A nanobody against an XRE family transcriptional regulator

The surface this nanobody covers is a patch of helices and loops on an XRE family transcriptional regulator from Alphaproteobacteria. It combines acidic side chains with a nonpolar area of methionine and alanines. All structures and binding effects described here are computed, not measured.

Target sequence: MEIREIFAHNLRAARQARGLSQEELAHRADIDRTYISSLERRVYGASIDVVDRLASVLEMEASDLLKRPTVGNRLPSAEPPKPDK

Starting nanobody: QVQLVESGGGLVQAGGSLRLSCAASGFTTDPINMNWFRRAPGKEREFVAAITRSGGRTFYTDSVQGRFTISRDHAKNTVSLQMNSLRPEDTAVYYCAALSNVGGEFYTYWGQGTRVTVSA

Predicted structure:
């Protein structure tokens, strides 16, 4: 599992858990919305500073945005659809 | 079963202090962060303070900065909110919340709330 996939997944999941649109997150982080979209689509890698700034806006540690999912190969972007949901 | 139970609310005069406590149980891993939110009469719930899993970062809404302090005790699995220099506008039900990563999905768990009334 590549770090861009992990970051994109966790960024999207944390943003959605906070009820923030990509535009709202971008505004709070002072980052272009299209850049947020590109990070979540794994088009770009983020610098360490960008990861930390996003973590701060999301009120988390940067390490939690980079943490592998505890349930193995369950990253949505790389996995087939889940039959139970 | 995840549970968050708040305590420490009550009636206090303006300028006074209260300490809120939130006991967390049933988490298999430490939450990503723990938070306090509040809902004043007739208003939507608003963010008050947050503390990260390690306790290395804290966050506060502007209106409480310098007056409120969030802390956590990992041994007791509690988070606290020390509220000083209380004002009537701090009157609200205060909710504890925790953000957790469960199986690659992020969930927010909420407590039942504890009432704080600040009299003029």
């Amino acid at each position: 599992m590549e770090i861009r996939e992990i970051f994109a997944h966790n960024l999207r999941a944390a943003r959605q858990a906070r009820g923030l649109s990509q535009e709202e997150l971008a505004h709070r982080a002072d980052i272009d919305r299209t850049y947020i979209s590109s990070l979540e689509r794994r088009v770009y890698g983020a610098s360490i500073d960008v990861v930390d700034r996003l973590a701060s806006v999301l009120e988390m540690e940067a390490s939690d945005l980079l943490k592998r999912p505890t349930v193995g190969n369950r990253l949505p972007s790389a996995e087939p659809p889940k039959p139970d949901k | 079963q995840v549970q968050l139970v708040e305590s420490g609310g009550g009636l206090v005069q303006a300028g006074g202090s209260l300490r809120l406590s939130c006991a967390a149980s049933g988490f298999t891993t430490d939450p990503i962060n723990m938070n306090w939110f509040r809902r004043a009469p007739g208003k939507e719930r608003e963010f008050v303070a947050a503390i990260t899993r390690s306790g290395g970062r804290t966050f506060y809404t502007d209106s409480v900065q310098g007056r409120f302090t969030i802390s956590r005790d990992h041994a007791k699995n509690t988070v606290s909110l020390q509220m000083n220099s209380l004002r009537p506008e701090d009157t609200a039900v205060y909710y504890c919340a925790a953000l957790s990563n469960v199986g690659g999905e992020f969930y927010t768990y909420w407590g039942q709330g504890t009432r704080v009334t600040v009299s003029a």

Numbering runs sequentially along each chain, not by an antibody scheme. At the start, the binder's CDR2 loop meets the acids: Thr52 and Ser54 hydrogen-bond to target Glu61, while Arg53 and Arg57 form salt bridges with target Asp64 and Asp52, respectively. Binder Ile32 in CDR1 and Phe106 in CDR3 rest against target Met60. Every swap is in the binder, and each mutant is compared with the parent sequence, the best design so far.

1. Does I32Y+T52R enhance predicted binding? Result: No, it reduces it sharply. In the parent sequence, Ile32 lies against target Met60 and Asp64, and Thr52 against Met60 and Glu61. The mutant cannot be placed reliably, so its contacts are unknown. Either larger side chain may crowd this area.

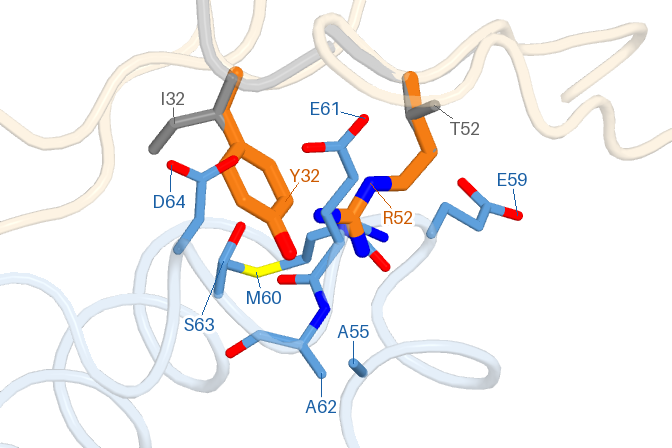
I32Y+T52R laid onto the parent's pose near target Met60, Glu61 and Asp64, with old side chains gray, new ones orange and target residues blue. Dashes in these pictures mark polar contacts in a single prediction; a bond that most other predictions lack is treated as absent in the text.

2. Does N101R reduce the binder's predicted affinity? Result: No, it leaves it about as is. Asn101 in CDR3 has no lasting contact, whereas arginine hydrogen-bonds to target Asn10 and the Asp64 backbone. The new bonds bring no clear benefit, and the parent sequence stays.

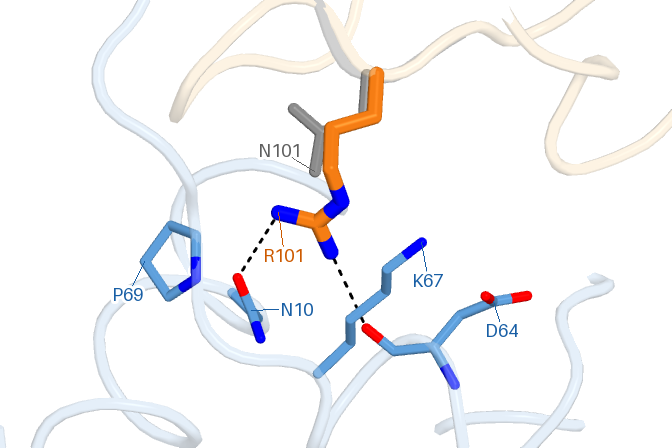
N101R near target Asn10 and Asp64, with the old binder laid onto the new pose.

3. True or false: would T52M+S54K+G103Y be expected to favor binding? Result: False; it is predicted to disfavor binding strongly. The CDR2 swaps remove the hydroxyls facing target Glu61, and tyrosine replaces a CDR3 glycine that grazes target Thr70. No dependable pose emerges, and no single swap can be blamed.

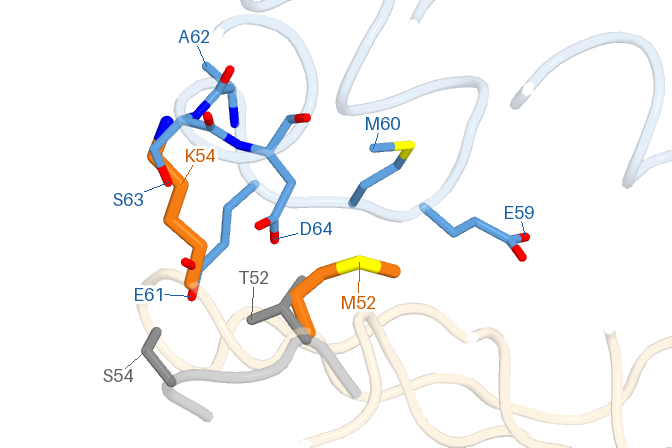
T52M+S54K laid onto the parent's pose beside target Glu59 through Asp64.

4. How, does I32V+N101R change modelled binding? Result: It boosts it, and this mutant becomes the parent sequence. Val32 keeps isoleucine's contacts with target Met60 and Asp64, and Arg101 bonds as in mutant 2. The binder shifts, bringing its Leu99 against Met60. Since N101R alone is neutral, the smaller valine seems to make the difference, at least alongside Arg101.

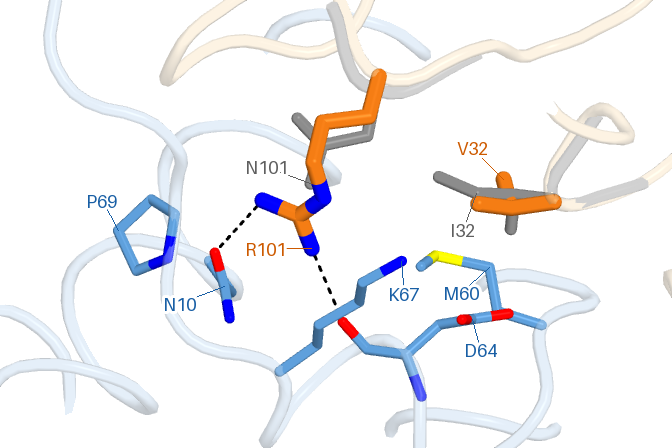
I32V+N101R near target Asn10, Met60 and Asp64, with the old binder laid onto the new pose.

5. Does L99Y+Y107S enhance computed binding? Result: No, it reduces it greatly. In CDR3, Leu99 touches target Met60, while Tyr107 has no regular partner. The mutant's placement is uncertain. A buried hydroxyl at 99 or lost support for the loop at 107 could be responsible.

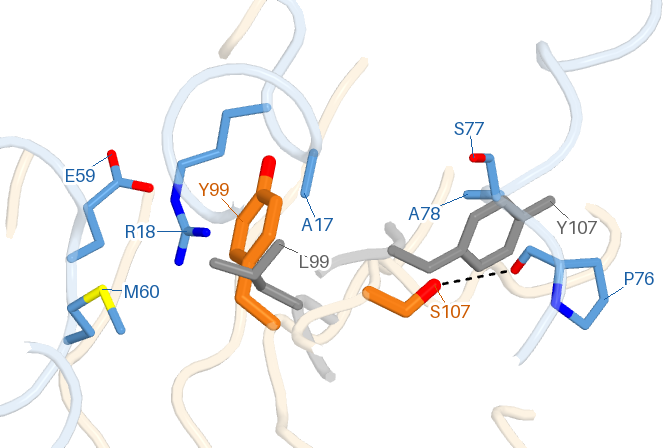
L99Y+Y107S with target Ala17, Arg18, Met60 and Pro76.

6. Does R101S reduce predicted affinity? Result: Yes, it does. Serine only brushes target Thr70, giving up arginine's hydrogen bonds to target Asn10 and the Asp64 backbone. The pose shifts, and binder Arg53 nears the similarly charged target Lys67. With Val32 present, arginine's reach appears useful.

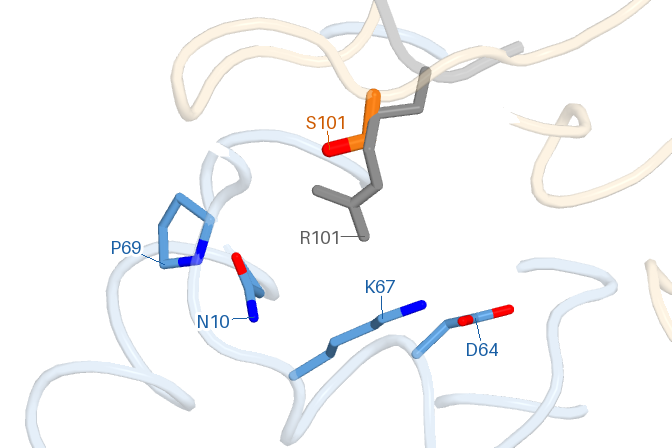
R101S with target Asn10, Asp64 and Lys67.

7. True or false: would G103H favor binding in the prediction? Result: False; it would disfavor it heavily. Gly103 skims target Thr70, but histidine finds no stable partner. The binder moves, its Leu99 leaving target Met60 as its Trp110 meets target Pro83. Perhaps the loop needs glycine's flexibility.

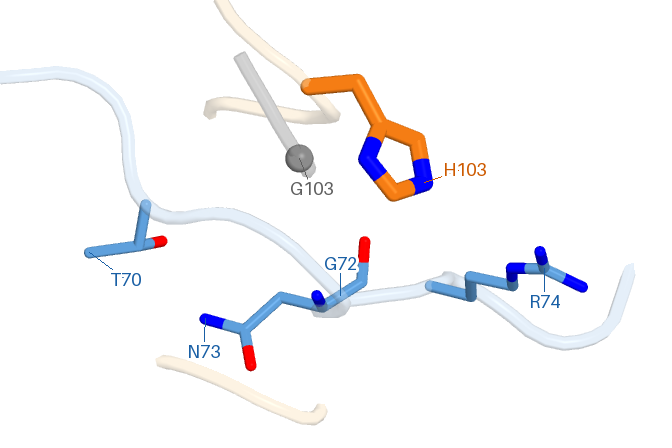
G103H with target Thr70, Gly72, Asn73 and Arg74.

8. What does Y109D do to predicted binding? Result: It erodes it severely. Tyr109 in CDR3 hardly reaches target Glu79, while aspartate forms a salt bridge with target Arg74. However, the pose shifts, parting binder Leu99 from target Met60 and binder Phe106 from target Asn10. The charge pair apparently cannot repay that lost packing.

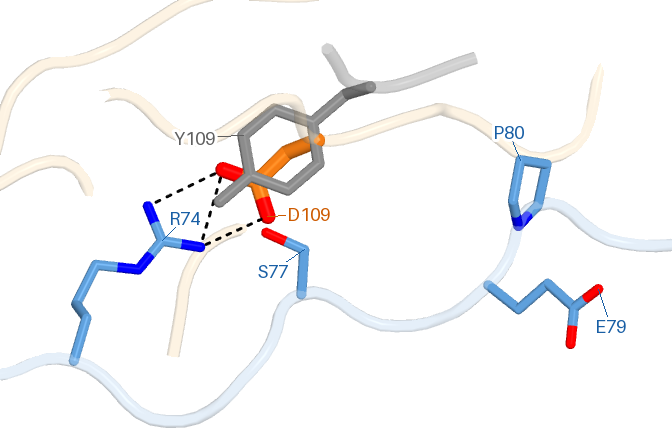
Y109D with target Arg74 and Glu79.

9. Does V32I+V102A enhance modelled binding? Result: No, it reduces it markedly. Isoleucine touches target Met60 and Asp64 just as valine does. In CDR3, Val102 rests on target Arg74, whereas alanine meets target Pro76 in a shifted pose. Both swaps may contribute.

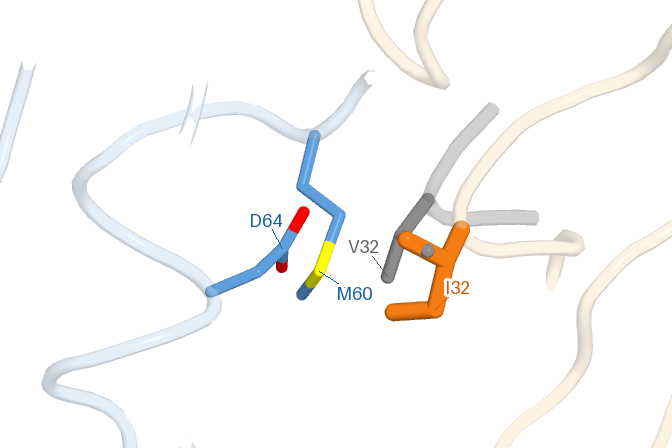
V32I with target Met60 and Asp64.

10. Does T28K+G103L reduce computed affinity? Result: Yes, it lowers it. Position 28 in CDR1 has no persistent contact either way. Leu103 trades glycine's light touch on target Thr70 for packing against Val71, but binder Phe106 loses target Asn10. As in mutant 7, a side chain here may displace the loop.

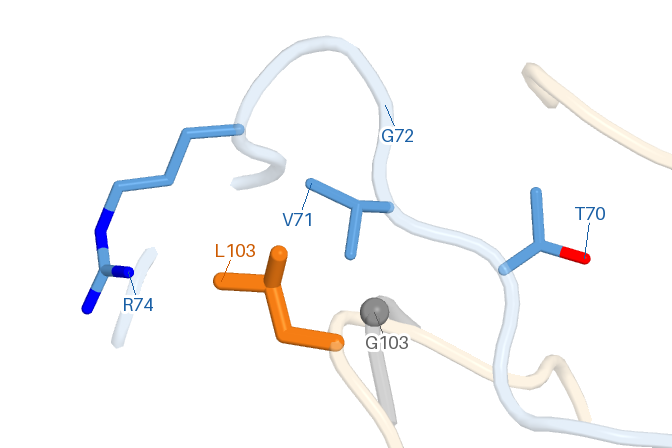
G103L with target Thr70 and Val71.

11. True or false: is E105Y+Y109D expected to favor binding? Result: False; it is expected to disfavor it. Glu105 in CDR3 grazes target His9 and Ala13, while tyrosine lies against target Pro76. Asp109 again pairs with target Arg74, with the same packing losses as in mutant 8. The drop is smaller here, so Tyr105 may partly compensate.

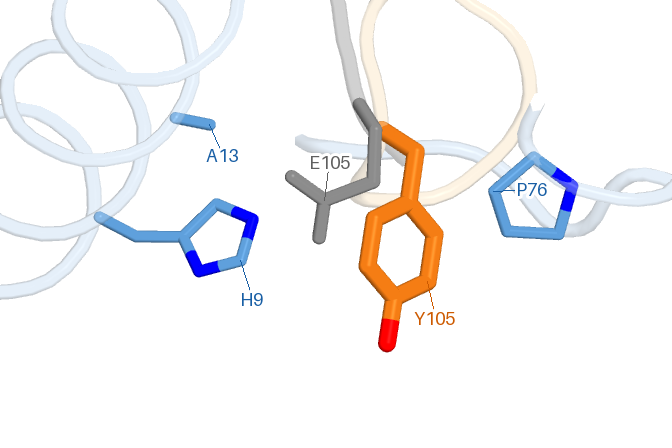
E105Y with target His9, Ala13 and Pro76.

12. How does G26V+T108I change predicted binding? Result: It leaves it roughly as is, and neither swap is kept. Position 26 in CDR1 has no steady partner before or after. In CDR3, isoleucine at 108 only skims target Ala17, as threonine does.

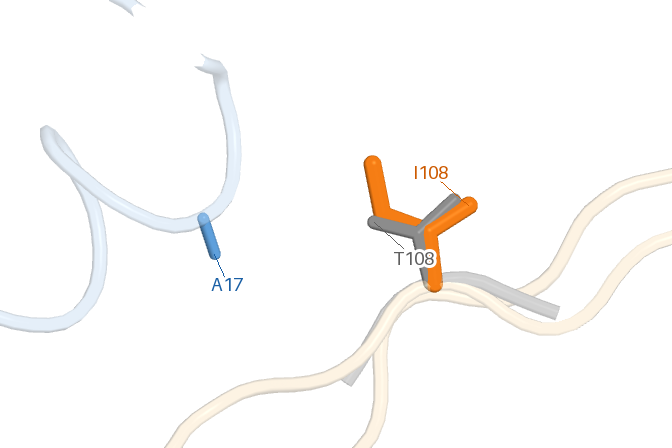
T108I with target Ala17.

13. Does V32N enhance predicted binding? Result: No, it reduces it steeply. Asparagine stays against target Met60 and replaces valine's packing on target Asp64 with a hydrogen bond. The contacts alone do not explain the loss, though stripping water from an amide beside methionine may be costly.

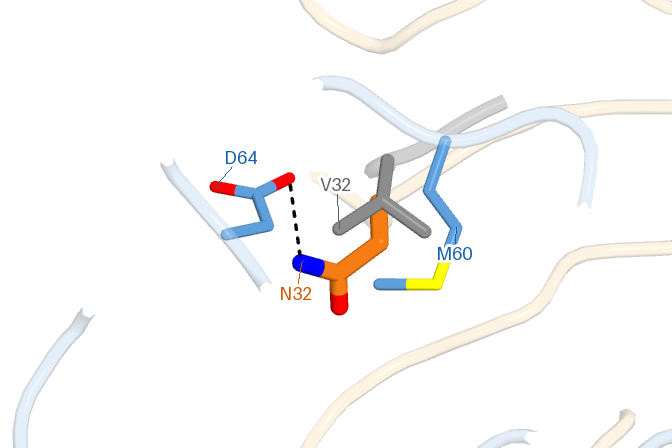
V32N with target Met60 and Asp64.

14. Does V32I+T108R reduce modelled affinity? Result: Yes, it reduces it. Ile32 retains target Met60 and Asp64, while position 108 goes from brushing target Ala17 to holding a positive charge near target Arg18. Binder Leu99 and Phe106 also lose packing. Repulsion, added bulk at 32, or both could be at work.

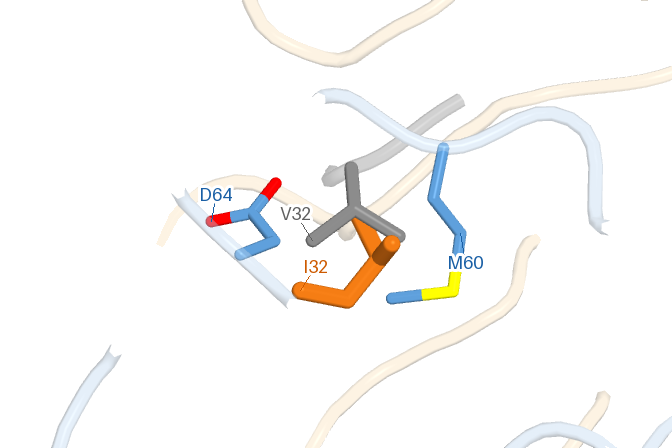
V32I beside target Met60 and Asp64.

15. True or false: would T29S+G56S+T108F favor computed binding? Result: True, and all three swaps enter the parent sequence. Ser29, like the threonine before it, makes no lasting contact, and binder Ser56 adds only a faint touch on target Glu61. Phe108 packs against target Arg18, where threonine merely grazes Ala17. Aromatic rings sit well against arginine, making this a plausible cause, though no mutant isolates it.

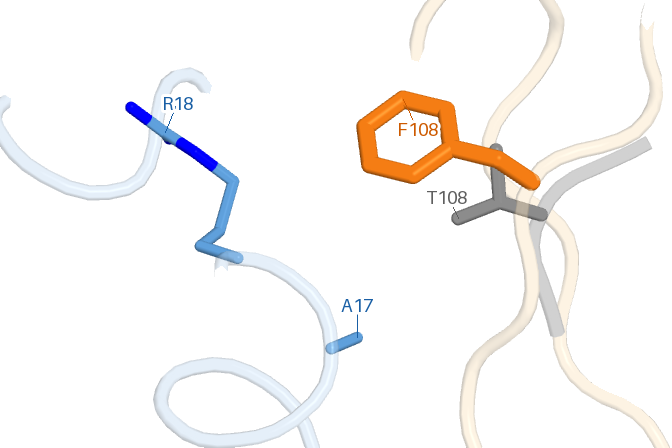
T108F with target Ala17 and Arg18.

16. Briefly, how does S54R+G55R+G104T change predicted binding? Result: It erodes it. Arg54 replaces serine's side-chain hydrogen bond to target Glu61 with packing and a salt bridge, while position 55 still hardly touches that glutamate. Thr104 keeps the backbone bond to target His9 and adds contact with Pro69. These seemingly helpful contacts leave the decline unexplained.

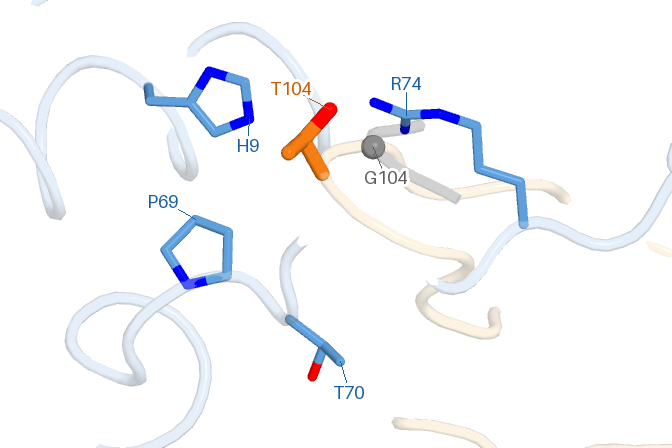
G104T with target His9 and Pro69.

17. Does L99F enhance predicted binding? Result: Yes, it enhances it, and the swap is kept. In the current parent sequence, Leu99 only grazes target Ala17. Phenylalanine lies against target Ala14, Ala17, Arg18 and Met60, probably filling a largely nonpolar space. Binder Val102 also settles on target Arg74, while binder Ala50 loses target Glu59.

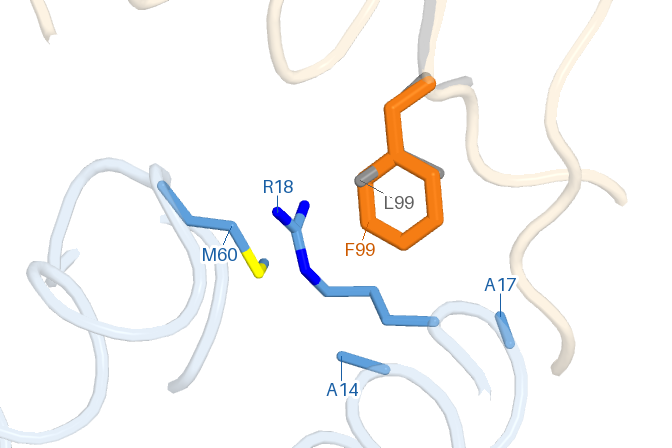
L99F with target Ala14, Ala17, Arg18 and Met60.

The best design overall carries T29S+I32V+G56S+L99F+N101R+T108F. Its interface is modelled with confidence, and its predicted binding is far better than that of the start.

Final sequence: QVQLVESGGGLVQAGGSLRLSCAASGFTSDPVNMNWFRRAPGKEREFVAAITRSGSRTFYTDSVQGRFTISRDHAKNTVSLQMNSLRPEDTAVYYCAAFSRVGGEFYFYWGQGTRVTVSA

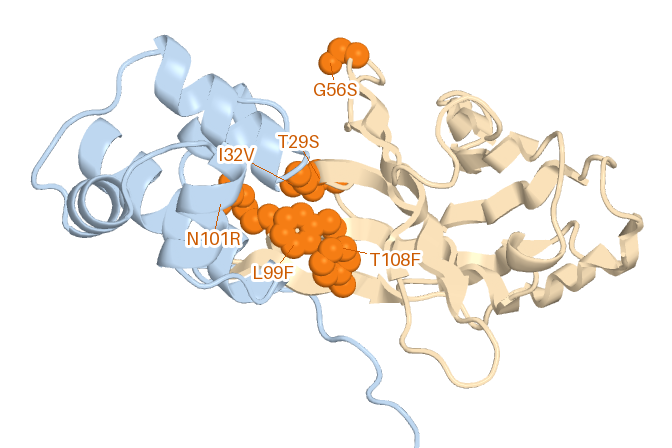
The final complex, with the target pale blue, the binder pale orange and side chains that differ from the start as orange spheres.

What, then, does this target want from a binder? The predictions favor nonpolar packing around target Met60 and the helix bearing Ala14 and Arg18. The binder supplies it with a compact valine at 32 and phenylalanines at 99, 106 and probably 108.

Around that core, they favor polar partners. Binder Ser54 hydrogen-bonds to target Glu61, with binder Thr52 packed alongside. Binder Arg53 pairs with target Glu61 and Asp64, binder Arg57 with target Asp52, and binder Arg101 reaches target Asn10 and the Asp64 backbone. Binder Asn33, Phe47 and Phe59 hold target Glu59, and the backbone of binder Gly104 bonds to target His9 and Thr70.

The predictions disfavor a larger or polar residue at binder position 32, bulk in place of Gly103, and aspartate at 109. Mutants with long side chains at 52 or 54, or arginine at 108, also fare poorly, though those swaps never appear alone. A new hydrogen bond or salt bridge is no guarantee of better predicted binding, especially when packing is lost elsewhere.